Mutating a minibinder against a DUF2262 domain-containing protein

The target is a DUF2262 domain-containing protein from Bacillota.

Target sequence: MSNIKYNEKEEAYELPYKLWDTSQTVRFYVESEEEIMKHLSVIAQKLAKLDGSRQHIAEQIIDDGFYEGSDAEALAKVLELRNVYVDLDDEDIVVCFETGTDDGYMKDFISVELFADMFEIIDWVNS

Starting binder: SLSFKERHPEIVRGVRRAIRLTRFYIMRVNDFLDENGEDDEAARELLAILKEILEILKEIAEAMQ

Here is the predicted structure of the unmutated complex.
Amino acid sequence: MSNIKYNEKEEAYELPYKLWDTSQTVRFYVESEEEIMKHLSVIAQKLAKLDGSRQHIAEQIIDDGFYEGSDAEALAKVLELRNVYVDLDDEDIVVCFETGTDDGYMKDFISVELFADMFEIIDWVNS
Amino acid sequence: SLSFKERHPEIVRGVRRAIRLTRFYIMRVNDFLDENGEDDEAARELLAILKEILEILKEIAEAMQ
């Protein structure tokens, strides 16, 4: 089966998964591995969409004003992922992640949701 | 006739989004504790508060179903 492990501190199951050519730890805040396995096909589809959307996310970051540079191809090459998790408690399975780069043109990492096949940049005070 | 979720889907989405953001903040505080020491009193208090907020938000979301 997969290398799913439980993280006691985060109270979440964790799955190693390759995204944007890096090994990521994808988290699931569920009571059992069974909940992950029930939705595995959709989870894989959503993670594949994230993996294939690096350029699109870079374009959206620039269009939304979170990055001071204008070269989306250059940004896409340096974007990092962190804190990737999947929300299985919503009717739509939502992949959540932080992304950014430390190059002086981006102030901080941003939070993003893949919700209903659309990427939405979210902010605590943004409504 | 319509449920709360059906009448106010935007509010339900907002609560679900708040839950997801709160999880990000919990992750960030845990990272801080890992990097700067598990005994930081302010960070441990913040972590406890964030976990309480998360549970309240989950209860609200459940009540709106």

All structures and outcomes here were computed, and no binding was measured.

The first mutant carried R20K and R28T. Binder R20 had formed salt bridges with target D87, D90 and E113 and a backbone hydrogen bond to Y85, while binder R28 paired with target E98. Predicted binding dropped sharply, so the starting binder remained the parent sequence. No reliable complex emerged. Lysine keeps the charge but lacks arginine's broad hydrogen-bonding head, and threonine is short and neutral, so either could have been responsible.

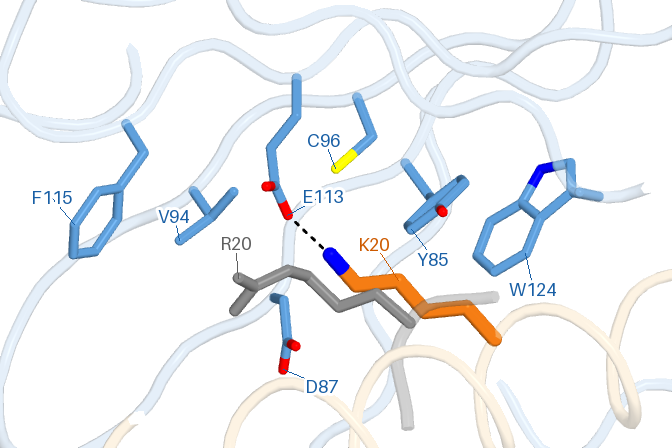
R20K near target Y85, D87 and E113, with the old side chain in gray, the new one in orange and target residues in blue. In every panel, a dashed line is a polar contact in that particular model; the text goes by what most predictions agree on, which may be fewer bonds.

Next came R16S, A18I, L21A and R28Q. R16 had rested against target D89, L21 against I122 and W124, and R28 against E98, while A18 had no lasting contact. The modelled complex was less tight than the parent's. S16 and I18 made no stable contacts, A21 kept only W124, and Q28 hydrogen-bonded to E98. Lost packing and charge pairing probably added up.

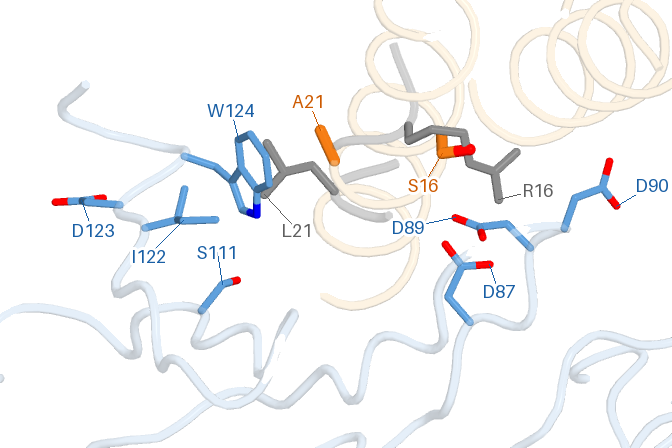
L21A and R16S near target D89, I122 and W124.

R16M, R17T, T22I and F24D were tried together. Besides the R16 contact with target D89, R17 had bridged E113 and E120, and F24 had covered N83, Y85, C96, F97, E98 and S111. T22 had no regular partner. Predicted affinity was greatly reduced, with no dependable placement of the binder. Swapping a well-packed ring for an acid beside target E98 was one plausible cause.

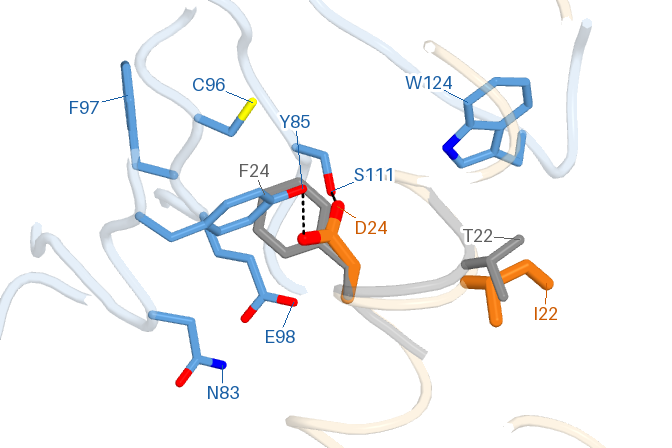
F24D and T22I near target Y85, C96, E98 and W124.

N30Q and L33Q changed an asparagine that lay against target K9 and hydrogen-bonded to E10, and a leucine that grazed K9. The computed outcome was a decline in binding. Q30 only brushed its partners and Q33 lost touch, suggesting that the longer amide at 30 was poorly placed for the hydrogen bond.

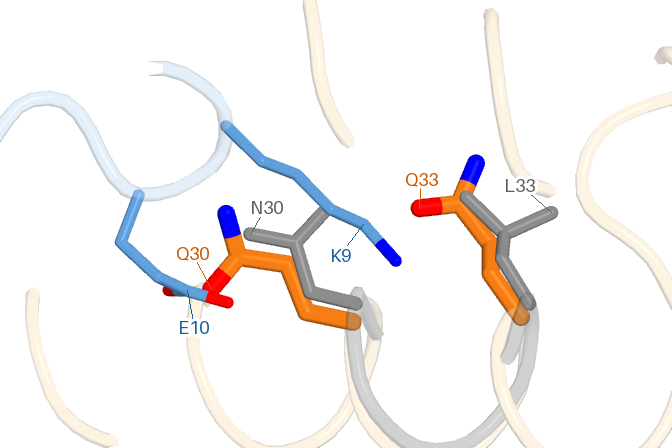
N30Q and L33Q near target K9 and E10.

The next mutant combined A18F, N30K, D31S and R44Q. N30 had engaged target K9 and E10, D31 had skimmed N83, and A18 and R44 had no lasting contacts. The set seemed to help predicted binding and became the parent sequence. K30 hydrogen-bonded to the backbone of target K9 and formed a salt bridge with E11, while the other three made no stable contacts. A lysine suits this acidic loop and strand, though its share of the gain was not isolated.

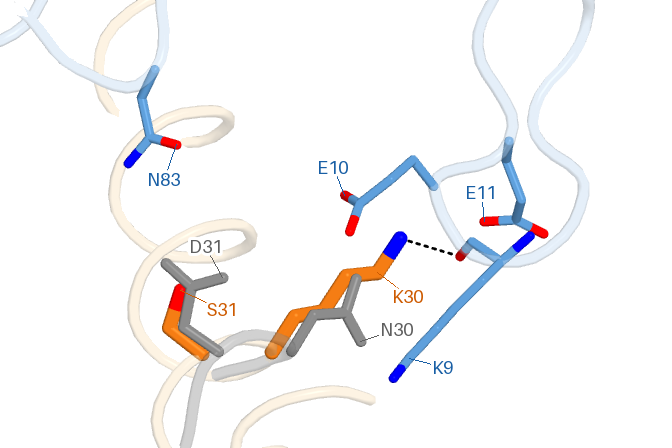
N30K and D31S near target K9, E10, E11 and N83.

Y25A and A61L followed. Y25 had leaned on target W124, and A61, in the second helix, had no regular partner. Predicted binding rose, and this became the parent sequence. A25 gave up its contact and L61 only grazed target D89, but binder R13 gained a salt bridge to E120, and R17 settled against E120 and S127. Removing the bulky tyrosine may have let the first helix seat better, although the leucine could also have contributed.

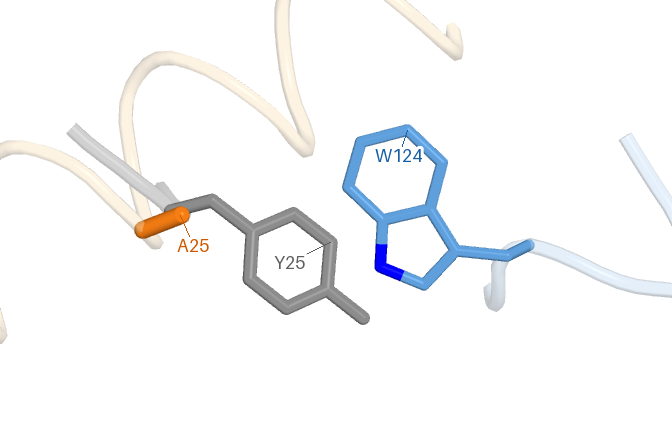
Y25A beside target W124.

L2P and S31N replaced residues with no persistent target contacts. The complex was predicted to be about as tight as the parent's, and neither mutation was kept. P2 stayed clear, while N31 hydrogen-bonded to target N83. An exposed hydrogen bond may gain little over one made with water.

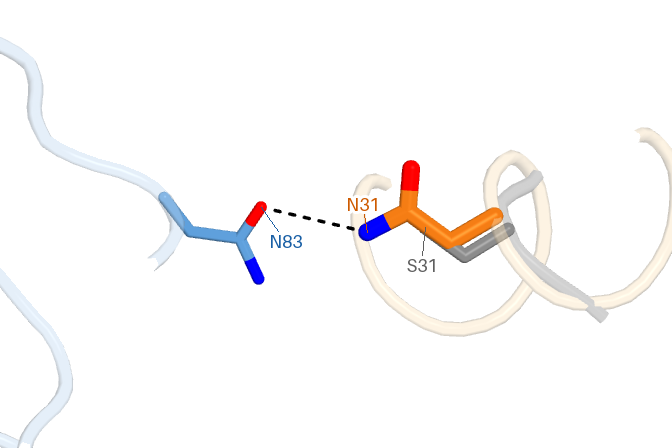
S31N beside target N83.

E41P and E55A altered two second-helix glutamates without lasting target contacts. Predicted affinity was essentially unchanged, and the parent stayed. The replacements also remained off the interface, which probably explains the indifference.

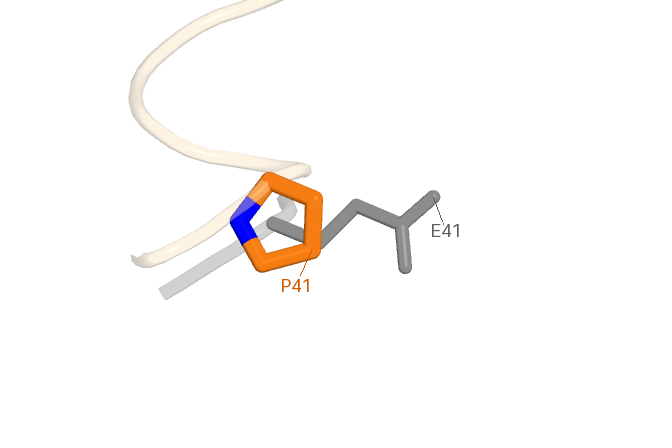
E41P, with no target residue close enough to be drawn.

R13E, R16S, R17Y and F24Y came next. R13 had contacted target F115 and E120, R16 had held D89 and D90, R17 had bridged E113 and E120, and F24 had covered the patch around C96. The modelled result was a steep decline in binding. The binder shifted: E13 lost contact, S16 only brushed target D90, and both tyrosines lay against W124. Removing three positive charges from an acidic surface likely mattered, so the added hydroxyl at 24 could not be judged separately.

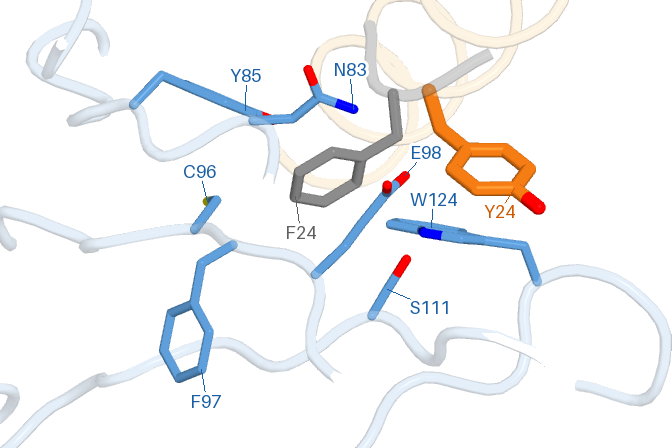
F24Y near target Y85, C96, F97 and W124.

Another mutant carried K5M, F18M, L21F and R28Q. K5 had paired with target E91, F18 by now rested on W124 and S127, and L21 lay over I122, D123 and W124. R28 had bridged E98 and D108 and bonded to the F109 backbone. The combination appeared to hurt predicted binding badly. M5 and Q28 made only glancing contacts, M18 lost touch, and F21 kept only W124. Lost salt bridges and a poorer fit around the tryptophan were likely causes.

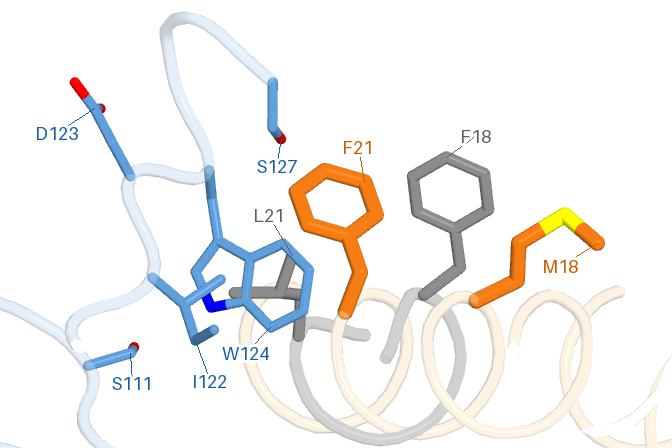
L21F and F18M near target I122, D123, W124 and S127.

F18L, T22F, F24V and D34H were then combined. F18 had rested on target W124 and S127, T22 had grazed W124, F24 had covered its broad patch, and D34 had paired with K9. Computed binding fell a long way. L18 lost contact, F22 and H34 only skimmed the target, and V24 reached just E98. Valine was probably too small to replace the ring.

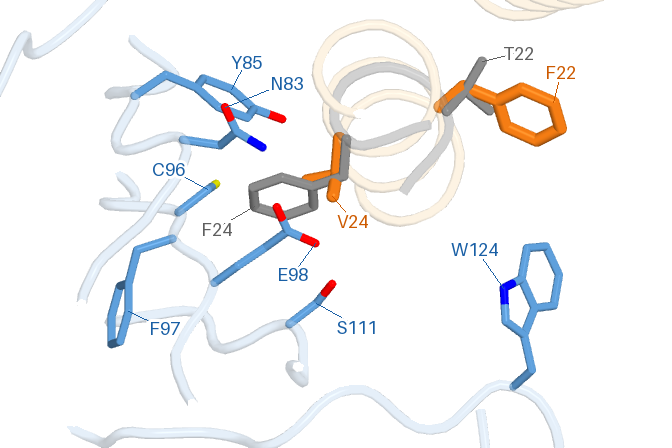
F24V and T22F near target Y85, C96, E98 and W124.

K5E, R20E, R28E and E38I changed four salt-bridging residues. K5 had paired with target E91, R20 with D87, D90 and E113, R28 with E98 and D108, and E38 with K9. The complex was predicted to be far weaker than the parent's, and its arrangement was uncertain. Three charge reversals facing target acids presumably turned attraction into repulsion.

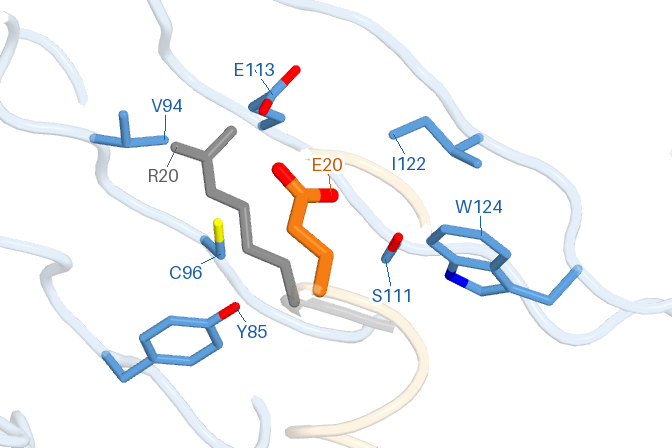
R20E near target Y85, V94, C96 and E113.

R16I and R23H replaced an arginine that bonded to the target D89 backbone and bridged D90, and another that lay against Y29 and Y85. Predicted affinity was much reduced. H23 kept both tyrosines, while I16 touched target D90 without any polar bond, and binder R13 and R17 lost some packing. Losing the anchor at 16 may have loosened this end of the helix, though histidine may also have been a poorer partner for the rings.

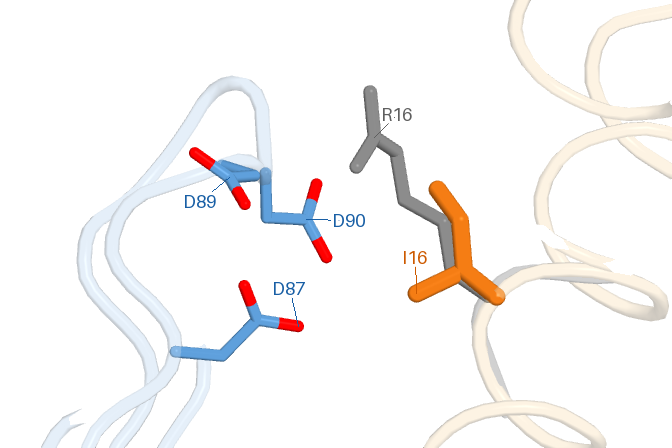
R16I near target D87, D89 and D90.

R23A, M27F, R28I and K30Q followed. R23 and M27 had shared target Y29 and Y85, R28 had bridged E98 and D108, and K30 had engaged K9 and E11. The computed outcome was a large decline in binding, with no trustworthy docking. Reshaping the tyrosine contacts while removing salt bridges was probably too disruptive, but no single cause stood out.

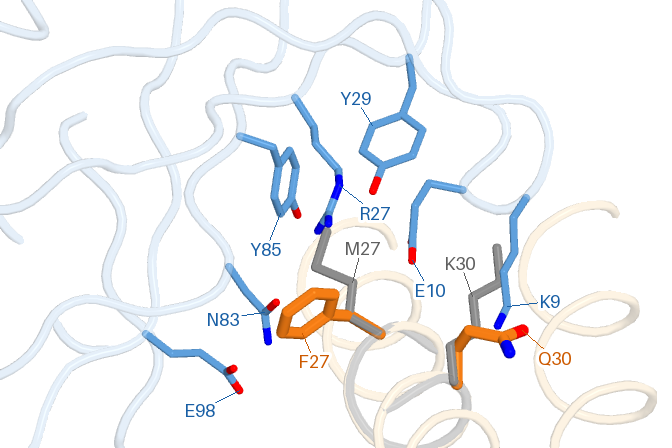
M27F and K30Q, laid onto the parent's pose, near target K9, E10, Y29, N83 and Y85.

R17K, F18Y, R20Y and F24M changed the middle of the first helix. R17 and R20 had held the acids around target E113, F18 had rested on W124 and S127, and F24 on the C96 patch. The set seemed very harmful to predicted binding. The binder could not be placed reliably, perhaps because charge pairing and aromatic packing were disturbed together.

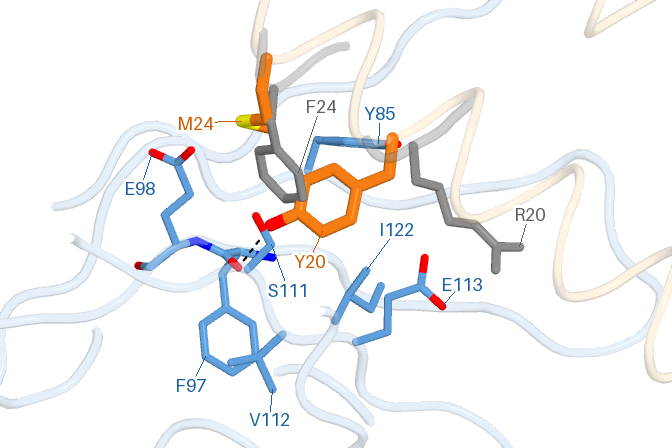
R20Y and F24M near target Y85, F97, E98 and E113.

R17K and R20Y were also tried with K30R and L61Y. Besides the two arginines' salt bridges, K30 had paired with target E11, and L61 had grazed D89. Predicted binding dropped, though less severely. K17 kept E120 but lost E113, Y20 packed on Y85, V94 and C96 and hydrogen-bonded to D87, R30 sat near the like-charged K9, and Y61 bonded to D90. Tyrosine apparently replaced arginine's packing but not its charge. The milder loss hinted that F18Y or F24M had added to the previous mutant's trouble.

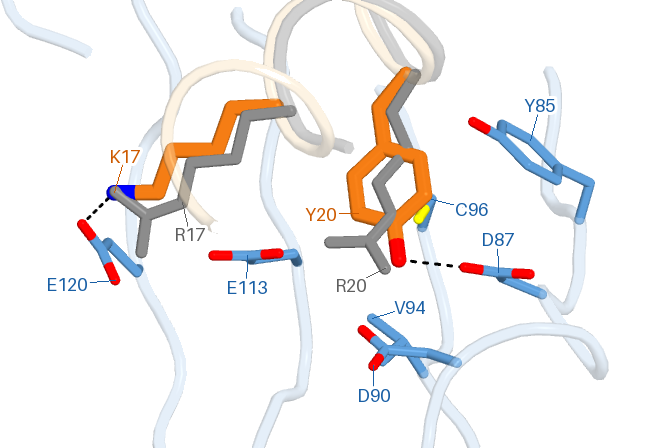
R20Y and R17K near target Y85, D87, C96, E113 and E120.

R20D and E38A removed the arginine among target D87, D90 and E113 and the glutamate paired with K9. The modelled complex was much less tight than the parent's. D20 hydrogen-bonded to target Y85 but sat close to D87 and E113, A38 lost contact, and binder R16 let go of D89 and D90. Repulsion within the acidic cluster was the likeliest cause.

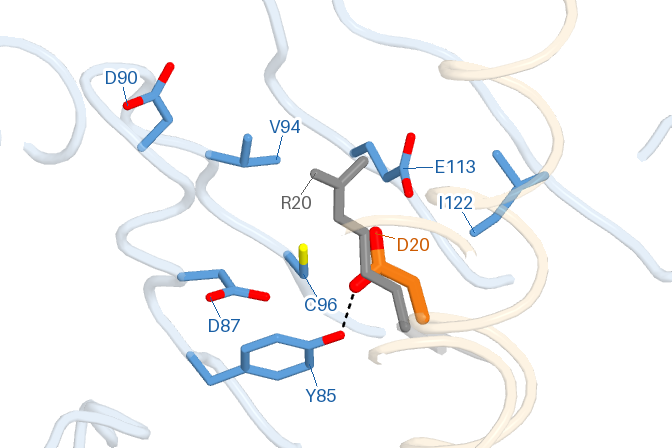
R20D near target Y85, D87, D90 and E113.

R16Y, R23M, D34N and E38P were tested together. R16 had held target D89 and D90, R23 had lain on Y29 and Y85, and both acids had paired with K9. Predicted affinity was reduced. Y16 merely packed on D90, M23 kept both tyrosines, N34 only brushed K9, and P38 lost contact. Packing apparently did not make up for the missing salt bridges.

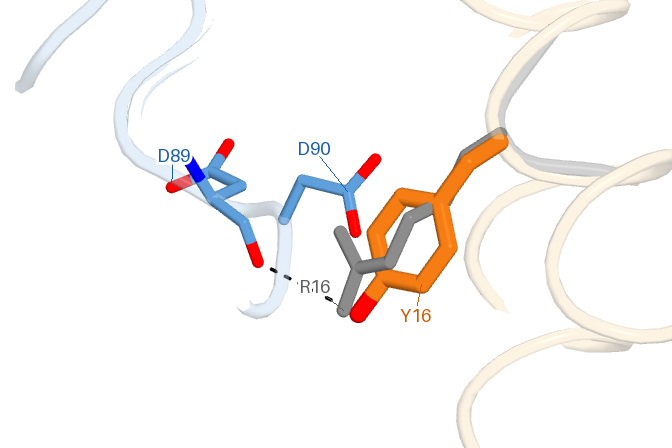
R16Y near target D89 and D90.

The best design was the parent sequence carrying A18F, Y25A, N30K, D31S, R44Q and A61L. It was predicted to bind far better than the starting binder, with a confidently modelled interface.

Final binder: SLSFKERHPEIVRGVRRFIRLTRFAIMRVKSFLDENGEDDEAAQELLAILKEILEILKEILEAMQ

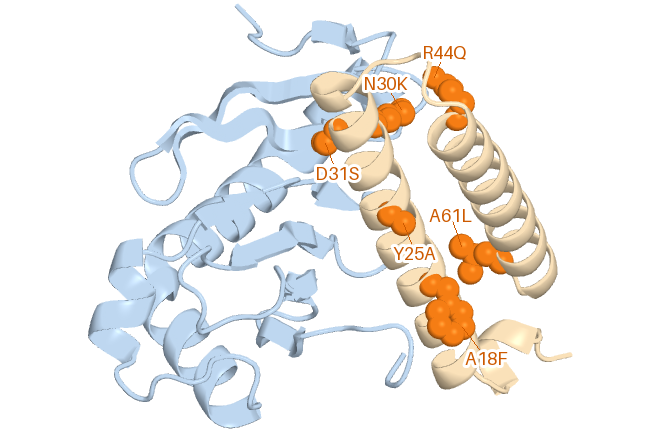
The final complex, with the target in pale blue, the binder in pale orange and side chains that differ from the start as orange spheres.

Overall, the predictions favored a positively charged first helix laid across the target's acidic sheet and loops, although mutations always came in groups, so individual roles are inferred. Arginine was preferred at binder position 20, among target D87, D90 and E113, supported by arginines at 13, 16, 17 and 28 that reached E120, D90, E113, E98 and D108. Binder K5 and K30 paired with target E91 and E11, while D34 and E38 supplied acids for target K9.

For packing, the models favored phenylalanine at binder position 24 over the target's C96 patch, F18 and L21 against W124, and long side chains at 23 and 27 against Y29 and Y85. A small residue at 25 accompanied a predicted gain, and the changes tried at 2, 31, 41 and 55 mattered little. The predictions argued against acids facing the target's acidic clusters, neutral replacements for the salt-bridging arginines, and small or polar substitutes for F24.